Antibody Fv design against elongation factor 1-beta

The binder covered a mixed surface on elongation factor 1-beta from Methanococcus aeolicus: valine-rich strands, a loop bearing glutamates and glycines, the start of a helix, and a leucine near the C-terminus. All structures and outcomes here were predicted by a structural model, and none was verified by measurement.

Target sequence: MGIVMVKLKVMPVSPEVNKDELSAKIKETVESMDIICRNIEVEPLAFGLYAVFPLIEMEEKEGGTEPVEEALANLDDVESVESVEVSLV

Starting Fv: VH: QITLKESGPTLVKPTQTLTLTCTFSGFTLSFNFIGISWIRQPPGKALEWLASINYNDDTDNNPSLKSRLTVTKDTSKNQVVLTMTNMDPVDTATYYCARSYRVSPDSTVMTVWGQGTLVTVSS VL: DIQMTQSPSSLSTSVGDRVTITCRASQGINKYLAWYQQKPGKAPKLLIYASSNLLSGVASRFSGSGSGTDFTFTISSLQPEDVATYFCQQSVDGTITFGQGTKLEIK

Predicted complex (target, then binder):
């Protein structure tokens, strides 16, 4: 089984969601699933909106990122989650 | 160690159907970024992508060959099968299977290749 | 389909020389270009993805750059084992397209 780094993109439900609190909840959720969260970057977009980019490290195993994407998408403050980049390590 | 190996006939007559099997080891088609791609290369010519199949059985085919190609997989055997109908001498090429990796929504690369198998189409 | 055009088609140069190969896409493909090396009689080997990311185990003399439509592959100091045909590849439009290849030889 190989190890890969996956960059996710998490969109909050509104610009009023606190970015530090959302980032902390994302890290907590990822790590509760025994997935290493290497870092989280926040990128401003437009009109006060931002995106959160967790970089997670995981094994190439059944289910892939789908369980962690679903868990993050189910957070109250999250509008959407998608995988945007895989780095081959 | 990740390996892929192509197997099947090396000589096919015009109009016949080619069936090639890719047997792979060292990974499974259960990670959502991994797939298998088939690529061919006529002697001394460029690489031409034929088809891909991913972990969830979705397939993509080269549009110019779509009507002739079928790709299926048997995950219990770590095998992917390419079927190409109505073979012609211009289809003579080395056929490769490769582990493909979707490194972004807009980019797929072939990270590991089989050794290839030469298929000659001749009367 | 997005067409990939490599230049030059062939190149003969000396050990230690800097080698530059270019690849042009017929439409913008962002940074999403890969480079492959194919030694005679062998399967291709992935060297670079996303324009500039070297795979693990690839020698540091290899590099890539570019975005949009114009991309460059460079060998900083040619070695005898680098004799090969080099291909660029895109997959942005949902199809996988390779350049026609650049054959590199040592004179």
């Amino acid at each position: 089984m190989g190890i890969v780094m996956v960059k996710l993109k998490v969109m909050p439900v509104s610009p009023e969601v606190n970015k530090d609190e959302l980032s902390a909840k994302i890290k907590e959720t990822v790590e509760s699933m025994d997935i290493i969260c290497r870092n989280i970057e926040v990128e401003p977009l437009a009109f006060g909106l931002y995106a959160v980019f967790p970089l997670i490290e995981m094994e190439e195993k059944e289910g892939g990122t789908e369980p962690v994407e679903e868990a993050l998408a189910n957070l109250d403050d999250v509008e959407s989650v998608e995988s945007v980049e895989v780095s081959l390590v | 160690q990740i390996t892929l190996k192509e197997s099947g006939p090396t000589l096919v007559k015009p109009t016949q159907t080619l069936t090639l099997t890719c047997t792979f080891s060292g990974f499974t088609l259960s990670f959502n970024f991994i797939g298998i791609s088939w690529i061919r290369q006529p002697p001394g010519k460029a690489l031409e992508w034929l088809a891909s199949i991913n972990y969830n059985d979705d397939t993509d085919n080269n549009p110019s060959l779509k009507s002739r190609l079928t790709v299926t997989k048997d995950t219990s055997k770590n095998q992917v099968v390419l079927t190409m109908t109505n073979m012609d001498p211009v289809d003579t090429a080395t056929y490769y299977c490769a582990r493909s990796y979707r490194v972004s929504p807009d980019s797929t690369v072939m990270t590991v290749w089989g050794q290839g198998t030469l298929v000659t189409v001749s009367s | 389909d997005i067409q990939m055009t490599q230049s030059p088609s062939s190149l003969s140069t000396s050990v230690g020389d800097r080698v530059t190969i270019t690849c042009r896409a017929s439409q913008g493909i962002n940074k999403y270009l890969a480079w492959y090396q194919q030694k005679p009689g062998k399967a291709p080997k992935l060297l670079i993805y996303a324009s500039s990311n070297l795979l693990s185990g690839v020698a540091s003399r290899f590099s890539g750059s570019g975005s949009g439509t114009d991309f460059t592959f460079t060998i900083s100091s040619l070695q005898p084992e680098d004799v090969a045909t080099y291909f660029c590849q895109q997959s942005v439009d949902g199809t996988i397209t390779f350049g026609q290849g650049t054959k590199l030889e040592i004179k």

Numbering is sequential along each chain. Binder residues are marked heavy or light, and other numbered residues belong to the target. Each variant was built on the best design so far, called the template.

The first variant changed heavy serine 30 to lysine, heavy phenylalanine 31 to asparagine, heavy asparagine 32 to serine and heavy arginine 102 to valine. It ranked far worse. In CDR-H1, heavy Phe31 had lain against target Val4, Met58, Glu60, Lys61 and Gly64. A small polar amide probably could not cover that patch, but the model placed the variant unreliably, and no single replacement could be blamed.

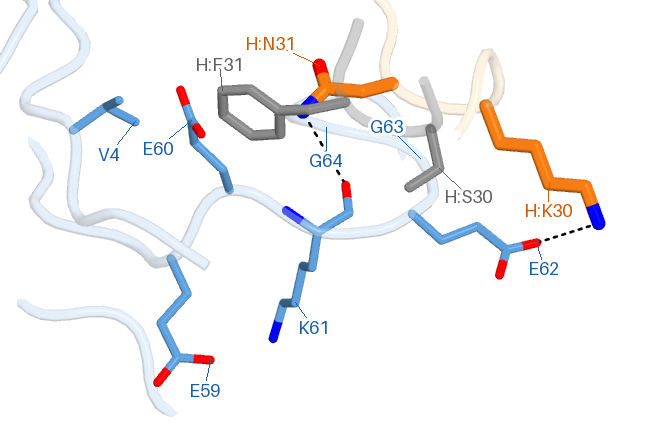
Heavy Phe31 to asparagine and heavy Ser30 to lysine near target Val4 and Glu59 through Gly64, with old side chains gray, new ones orange and target residues blue. Here and below, any dashes link polar atoms that lie close in one sampled model; the discussion ignores those that don't recur across predictions.

Changing heavy valine 103 to isoleucine, in CDR-H3, was favored by the calculation. Both residues made a backbone hydrogen bond with the backbone of Val86 and rested against Leu88. The extra carbon plausibly improved the nonpolar fit while keeping the beta-branched shape that suits a strand. This variant became the template.

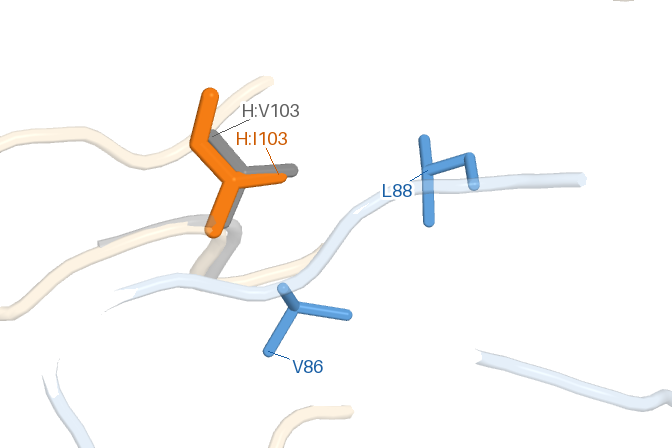
Heavy Val103 to isoleucine beside target Val86 and Leu88.

Heavy phenylalanine 31 to asparagine, heavy serine 104 to isoleucine and light tyrosine 49 to valine together made binding far less likely, by the model. Light Tyr49, a framework residue, had leaned on Leu88 and hydrogen-bonded to its backbone. The new arrangement was uncertain, perhaps because both ends of the interface had lost an aromatic ring.

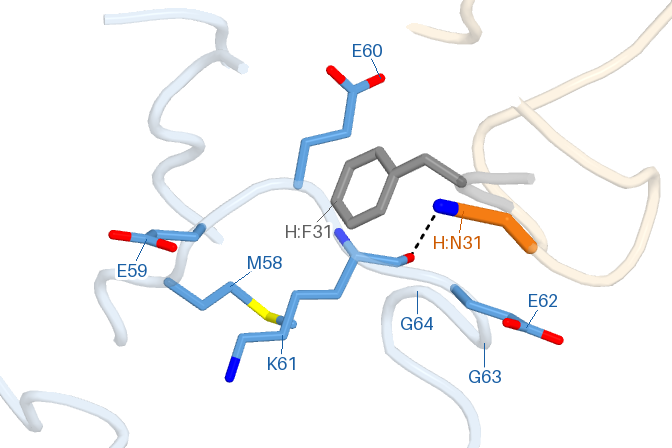
Heavy Phe31 to asparagine near target Met58 through Gly64.

Another variant combined heavy serine 30 to arginine, heavy phenylalanine 31 to asparagine, heavy isoleucine 103 to tyrosine and light serine 56 to phenylalanine. It was strongly disfavored. These replacements altered residues facing both the Glu60 loop and the C-terminal stretch, and no dependable complex emerged.

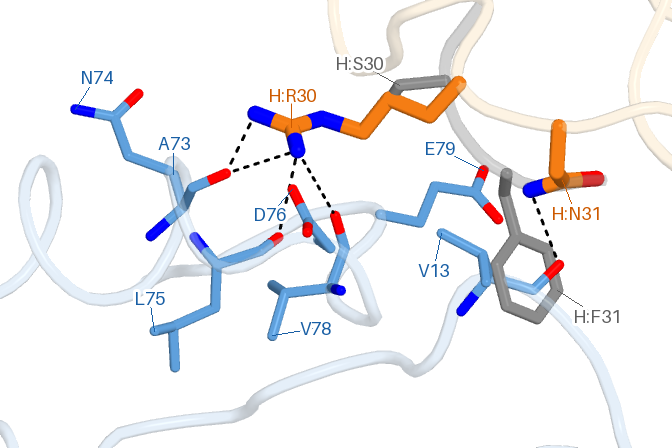
Heavy Ser30 to arginine and heavy Phe31 to asparagine, with the template overlaid on the variant's pose, near target Val13, Ala73 through Asp76, Val78 and Glu79.

Heavy serine 30 to phenylalanine, heavy phenylalanine 31 to serine, heavy arginine 102 to tryptophan and heavy threonine 111 to isoleucine were jointly predicted to be very damaging. Heavy Phe30 reached Lys61, heavy Ile111 met Met1 and Leu88, and heavy Ser31 hydrogen-bonded to the Lys61 backbone. Heavy Phe33 left Val6 and Ser83 for the patch vacated by heavy Phe31. Added bulk elsewhere apparently did not make up for the original packing.

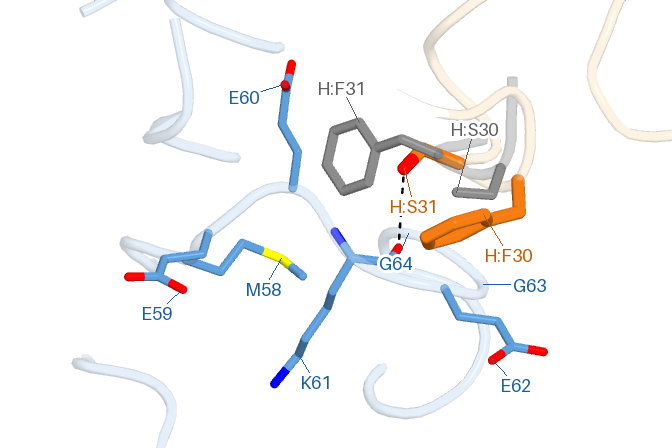
Heavy Phe31 to serine and heavy Ser30 to phenylalanine beside target Met58 through Gly64.

With heavy serine 30 to arginine, heavy tyrosine 55 to lysine and light lysine 31 to histidine, the design ranked far worse. Heavy Tyr55 had hydrogen-bonded to Glu66, and light Lys31 had formed a salt bridge with Glu85. A mostly neutral histidine would replace that charge poorly, though the geometry was too uncertain to assign a cause.

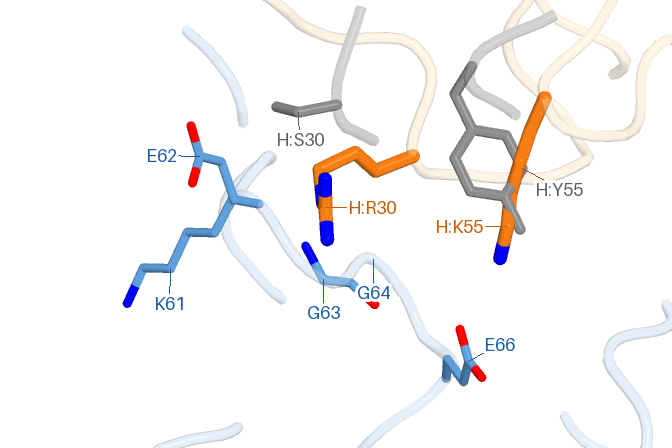
Heavy Ser30 to arginine and heavy Tyr55 to lysine near target Lys61 through Gly64 and Glu66.

Changing heavy tyrosine 101 to phenylalanine weakened the modelled interaction. This CDR-H3 ring still touched Val86 and Leu88 and now reached Val4, but it lost its packing and hydrogen bond with Glu60. Since only the hydroxyl was removed, that bond probably mattered.

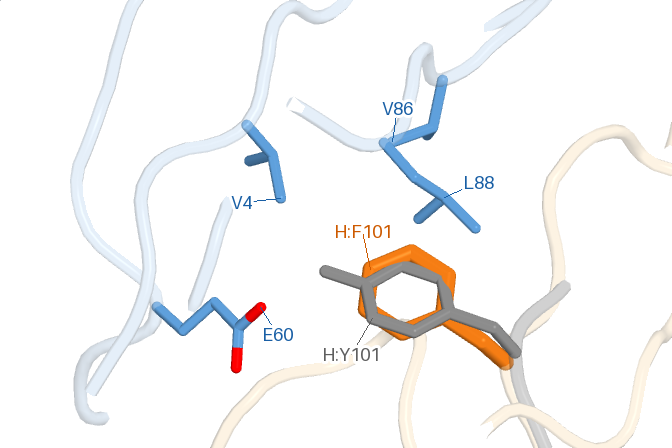
Heavy Tyr101 to phenylalanine among target Val4, Glu60, Val86 and Leu88.

Next came heavy phenylalanine 31 to valine, heavy tyrosine 101 to glutamate, light tyrosine 49 to isoleucine and light serine 56 to tryptophan. The calculation strongly disfavored them. It found no reliable placement, but rings that had covered Val4 and Leu88 were gone, and a carboxylate beside Glu60 would probably be repelled.

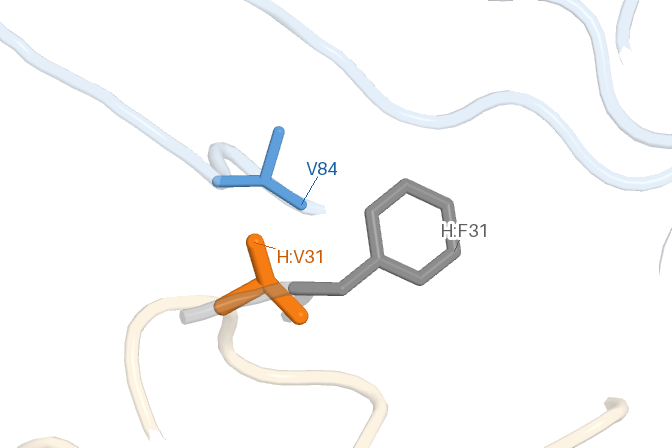
Heavy Phe31 to valine near target Val84, with the template overlaid on the variant's pose.

Heavy isoleucine 103 to phenylalanine ranked far worse. The local contacts with Val86 and Leu88 survived, yet the salt bridges from heavy Arg99 to Glu60 and from light Lys31 to Glu85 disappeared, and heavy Phe31 lost Lys61. The larger ring may have shifted how the whole binder sat.

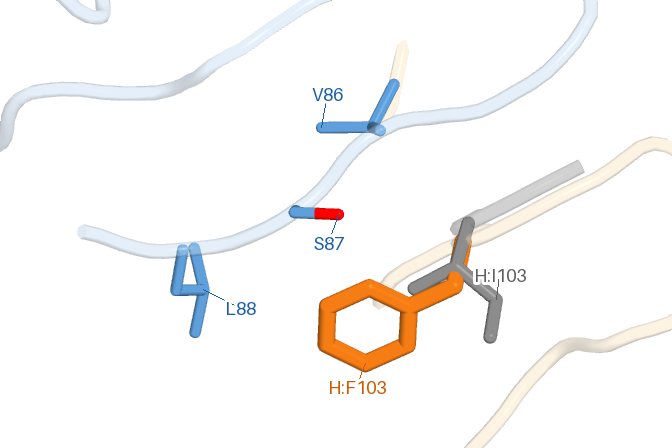
Heavy Ile103 to phenylalanine beside target Val86, Ser87 and Leu88.

Heavy threonine 111 to isoleucine, also in CDR-H3, was predicted to be very damaging. Threonine had only grazed Leu88, whereas isoleucine pressed against it, as did light Leu55. Meanwhile heavy Phe31 lost Lys61 and heavy Pro105 lost Val84, suggesting that closer packing here cost fit elsewhere.

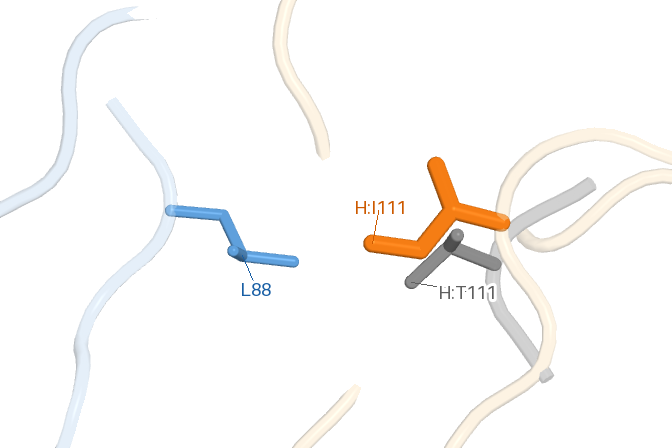
Heavy Thr111 to isoleucine beside target Leu88.

Heavy asparagine 32 to glutamine, heavy aspartate 57 to glycine and light aspartate 93 to serine together strengthened the modelled interaction. The longer amide kept the hydrogen bonds to the side chain and backbone of Thr65 and also packed against it. Heavy Phe31 gained Glu59, although some contacts lapsed, including the backbone bond from heavy Ser30 to Gly63. Neither aspartate had steadily touched the target, but removing them may have eased repulsion from its acidic surface. All three replacements entered the template.

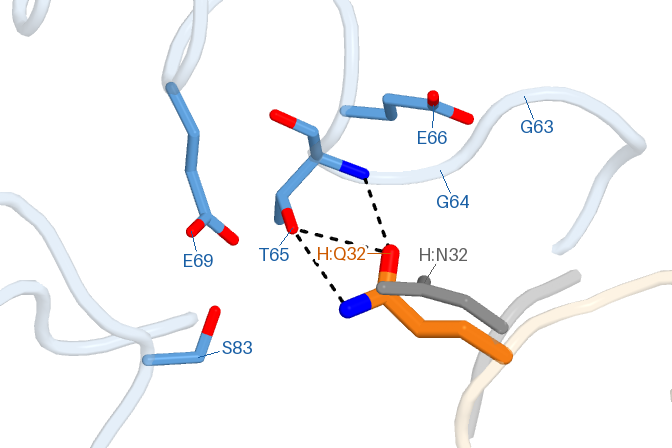
Heavy Asn32 to glutamine near target Gly63, Thr65, Glu66 and Glu69.

After heavy glutamine 32 to serine, heavy aspartate 106 to glycine and light valine 92 to aspartate, binding was far less likely, by the model. Serine still bonded to the Thr65 side chain but no longer to its backbone, perhaps for lack of reach. Heavy Phe31 lost Glu59 and Lys61, and heavy Ile103 lost Leu88. The other replacements made no steady contact but could have contributed.

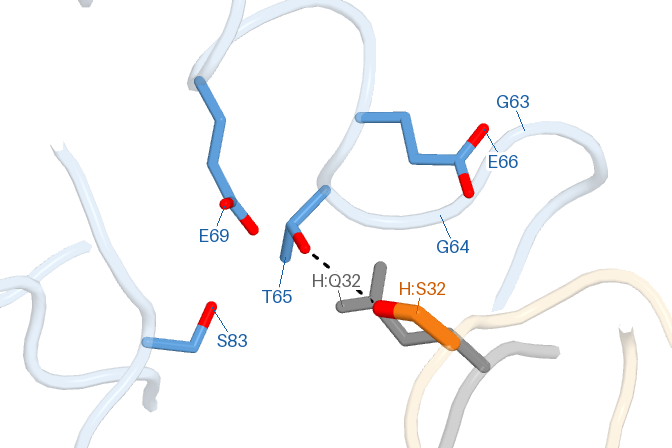
Heavy Gln32 to serine near target Gly63, Thr65, Glu66 and Glu69.

A variant carrying heavy phenylalanine 33 to leucine, heavy tyrosine 101 to histidine, heavy isoleucine 103 to methionine and light tyrosine 49 to tryptophan ranked far worse. Heavy Phe33 had nestled among Val6, Thr65, Ser83 and Val86, while the others had flanked Leu88. The resulting structure was unreliable, hinting that broadly similar chemistry was not enough without matching shape.

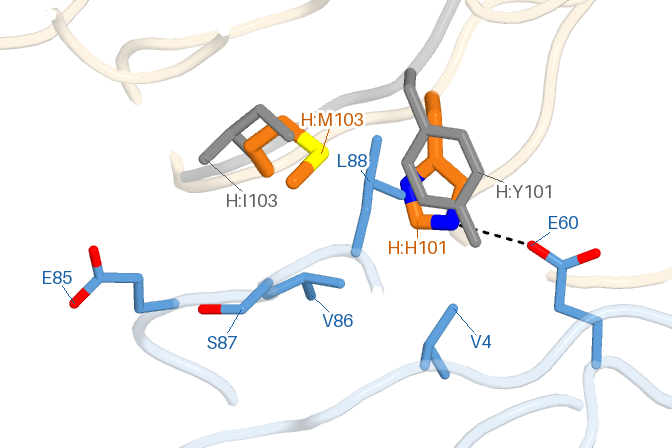
Heavy Tyr101 to histidine and heavy Ile103 to methionine near target Val4, Glu60 and Glu85 through Leu88.

Heavy asparagine 54 to tryptophan, heavy threonine 111 to valine, light serine 91 to glycine and light threonine 95 to valine were predicted to be advantageous as a set. Heavy Val111 only brushed Leu88, as threonine had, and the others made no steady contact. Heavy Ile34 gained contact with Glu60, while heavy Gln32 stopped packing against Thr65. These small shifts did not explain the gain. All four replacements were carried forward.

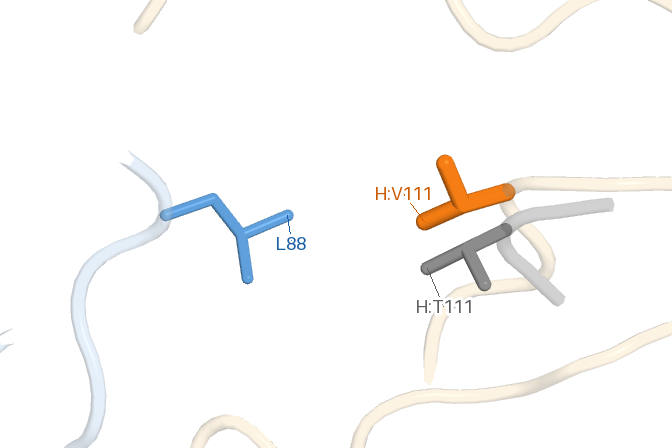
Heavy Thr111 to valine beside target Leu88.

Heavy arginine 99 to histidine ranked slightly worse. Arginine had formed a salt bridge from CDR-H3 to Glu60, while the shorter histidine made no lasting contact. The modest cost suggested that this bridge played a supporting role.

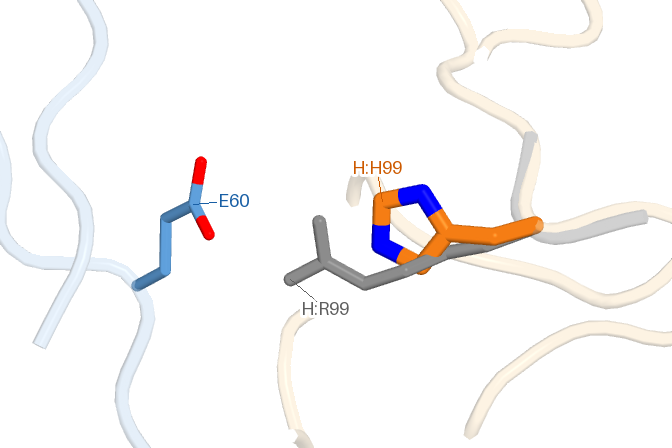
Heavy Arg99 to histidine near target Glu60.

Combining heavy phenylalanine 33 to threonine, heavy tyrosine 101 to phenylalanine and heavy valine 109 to phenylalanine made the modelled interaction much weaker. The variant lacked the ring that had met Val6 and Val86 and the hydroxyl that had bonded to Glu60, and it enlarged a residue near Leu88. Its own contacts could not be predicted with confidence.

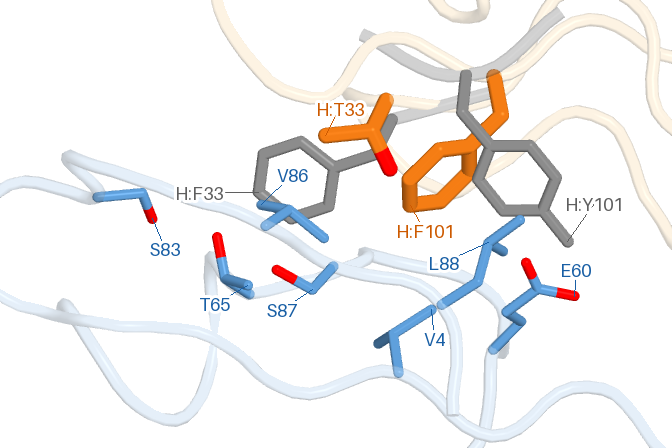
Heavy Tyr101 to phenylalanine and heavy Phe33 to threonine near target Val4, Glu60, Thr65, Val86 and Leu88.

Returning heavy glutamine 32 to asparagine was strongly disfavored. The hydrogen bonds to Thr65 remained, and heavy Ser30 regained its bond to Gly63, but heavy Phe31 lost Met58, Glu59 and Lys61. This isolated the value of glutamine in the template, where its extra length probably let the neighboring ring settle while Thr65 stayed engaged.

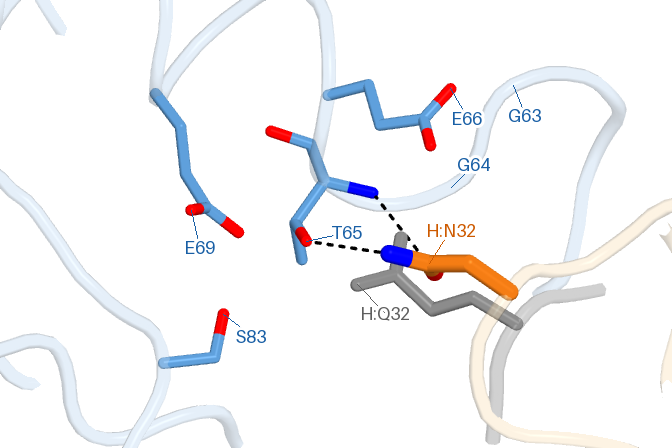
Heavy Gln32 to asparagine near target Gly63, Thr65, Glu66 and Glu69.

Light tyrosine 49 to leucine ranked far worse. Leucine still touched Leu88 but could not hydrogen-bond to its backbone, and across the interface heavy Phe31 lost Met58, Glu59 and Lys61. The tyrosine may therefore have helped orient the entire Fv.

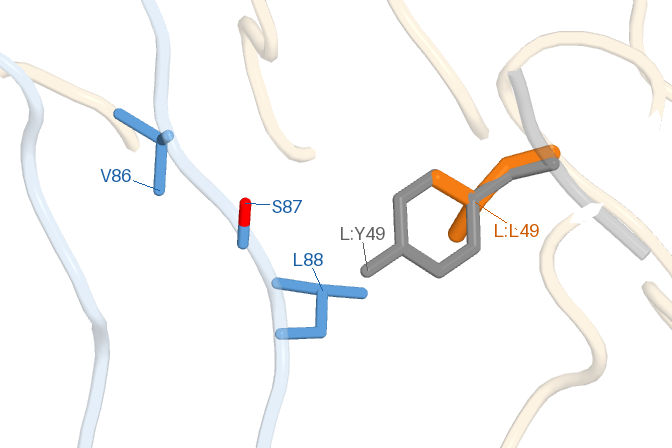
Light Tyr49 to leucine beside target Val86, Ser87 and Leu88.

The best design ranked far better than the start and had a confidently predicted interface. Its replacements were heavy Gln32, heavy Trp54, heavy Gly57, heavy Ile103, heavy Val111, light Gly91, light Ser93 and light Val95.

Final Fv: VH: QITLKESGPTLVKPTQTLTLTCTFSGFTLSFQFIGISWIRQPPGKALEWLASIWYNGDTDNNPSLKSRLTVTKDTSKNQVVLTMTNMDPVDTATYYCARSYRISPDSTVMVVWGQGTLVTVSS VL: DIQMTQSPSSLSTSVGDRVTITCRASQGINKYLAWYQQKPGKAPKLLIYASSNLLSGVASRFSGSGSGTDFTFTISSLQPEDVATYFCQQGVSGVITFGQGTKLEIK

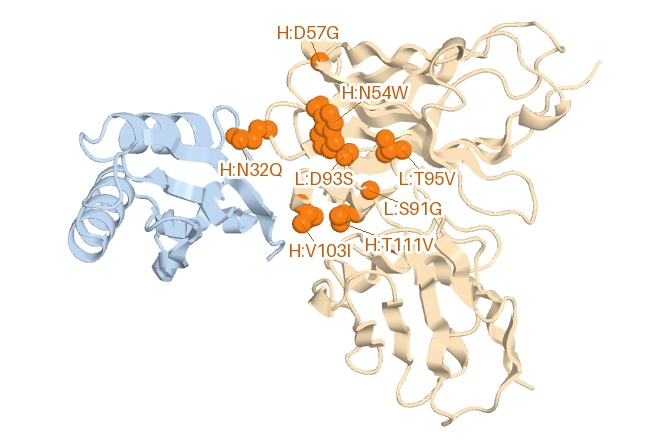
The whole final complex, with the target pale blue, the binder pale orange and side chains that differ from the start as orange spheres.

The predictions favored aromatic rings over this target's nonpolar patches, with hydrogen bonds holding the edges. In CDR-H1, that meant heavy Phe31 against Val4 and the Glu60 loop and heavy Phe33 against Val6 and Val86, although neither was replaced alone. Between them, the long amide of heavy Gln32 suited Thr65. Around Leu88, the model preferred branched heavy Ile103 and tyrosines with their hydroxyls engaged: heavy Tyr101 with Glu60, and light Tyr49 with the Leu88 backbone. Heavy Arg99 and light Lys31 supplied positive charge for Glu60 and Glu85, the latter also hydrogen-bonded by light Tyr32.

The predictions argued against removing those rings or hydroxyls, shortening heavy Gln32, or crowding Leu88 with phenylalanine at heavy 103 or isoleucine at heavy 111. Keeping or adding a local contact was not enough when the rest of the interface loosened, most often where heavy Phe31 met Lys61.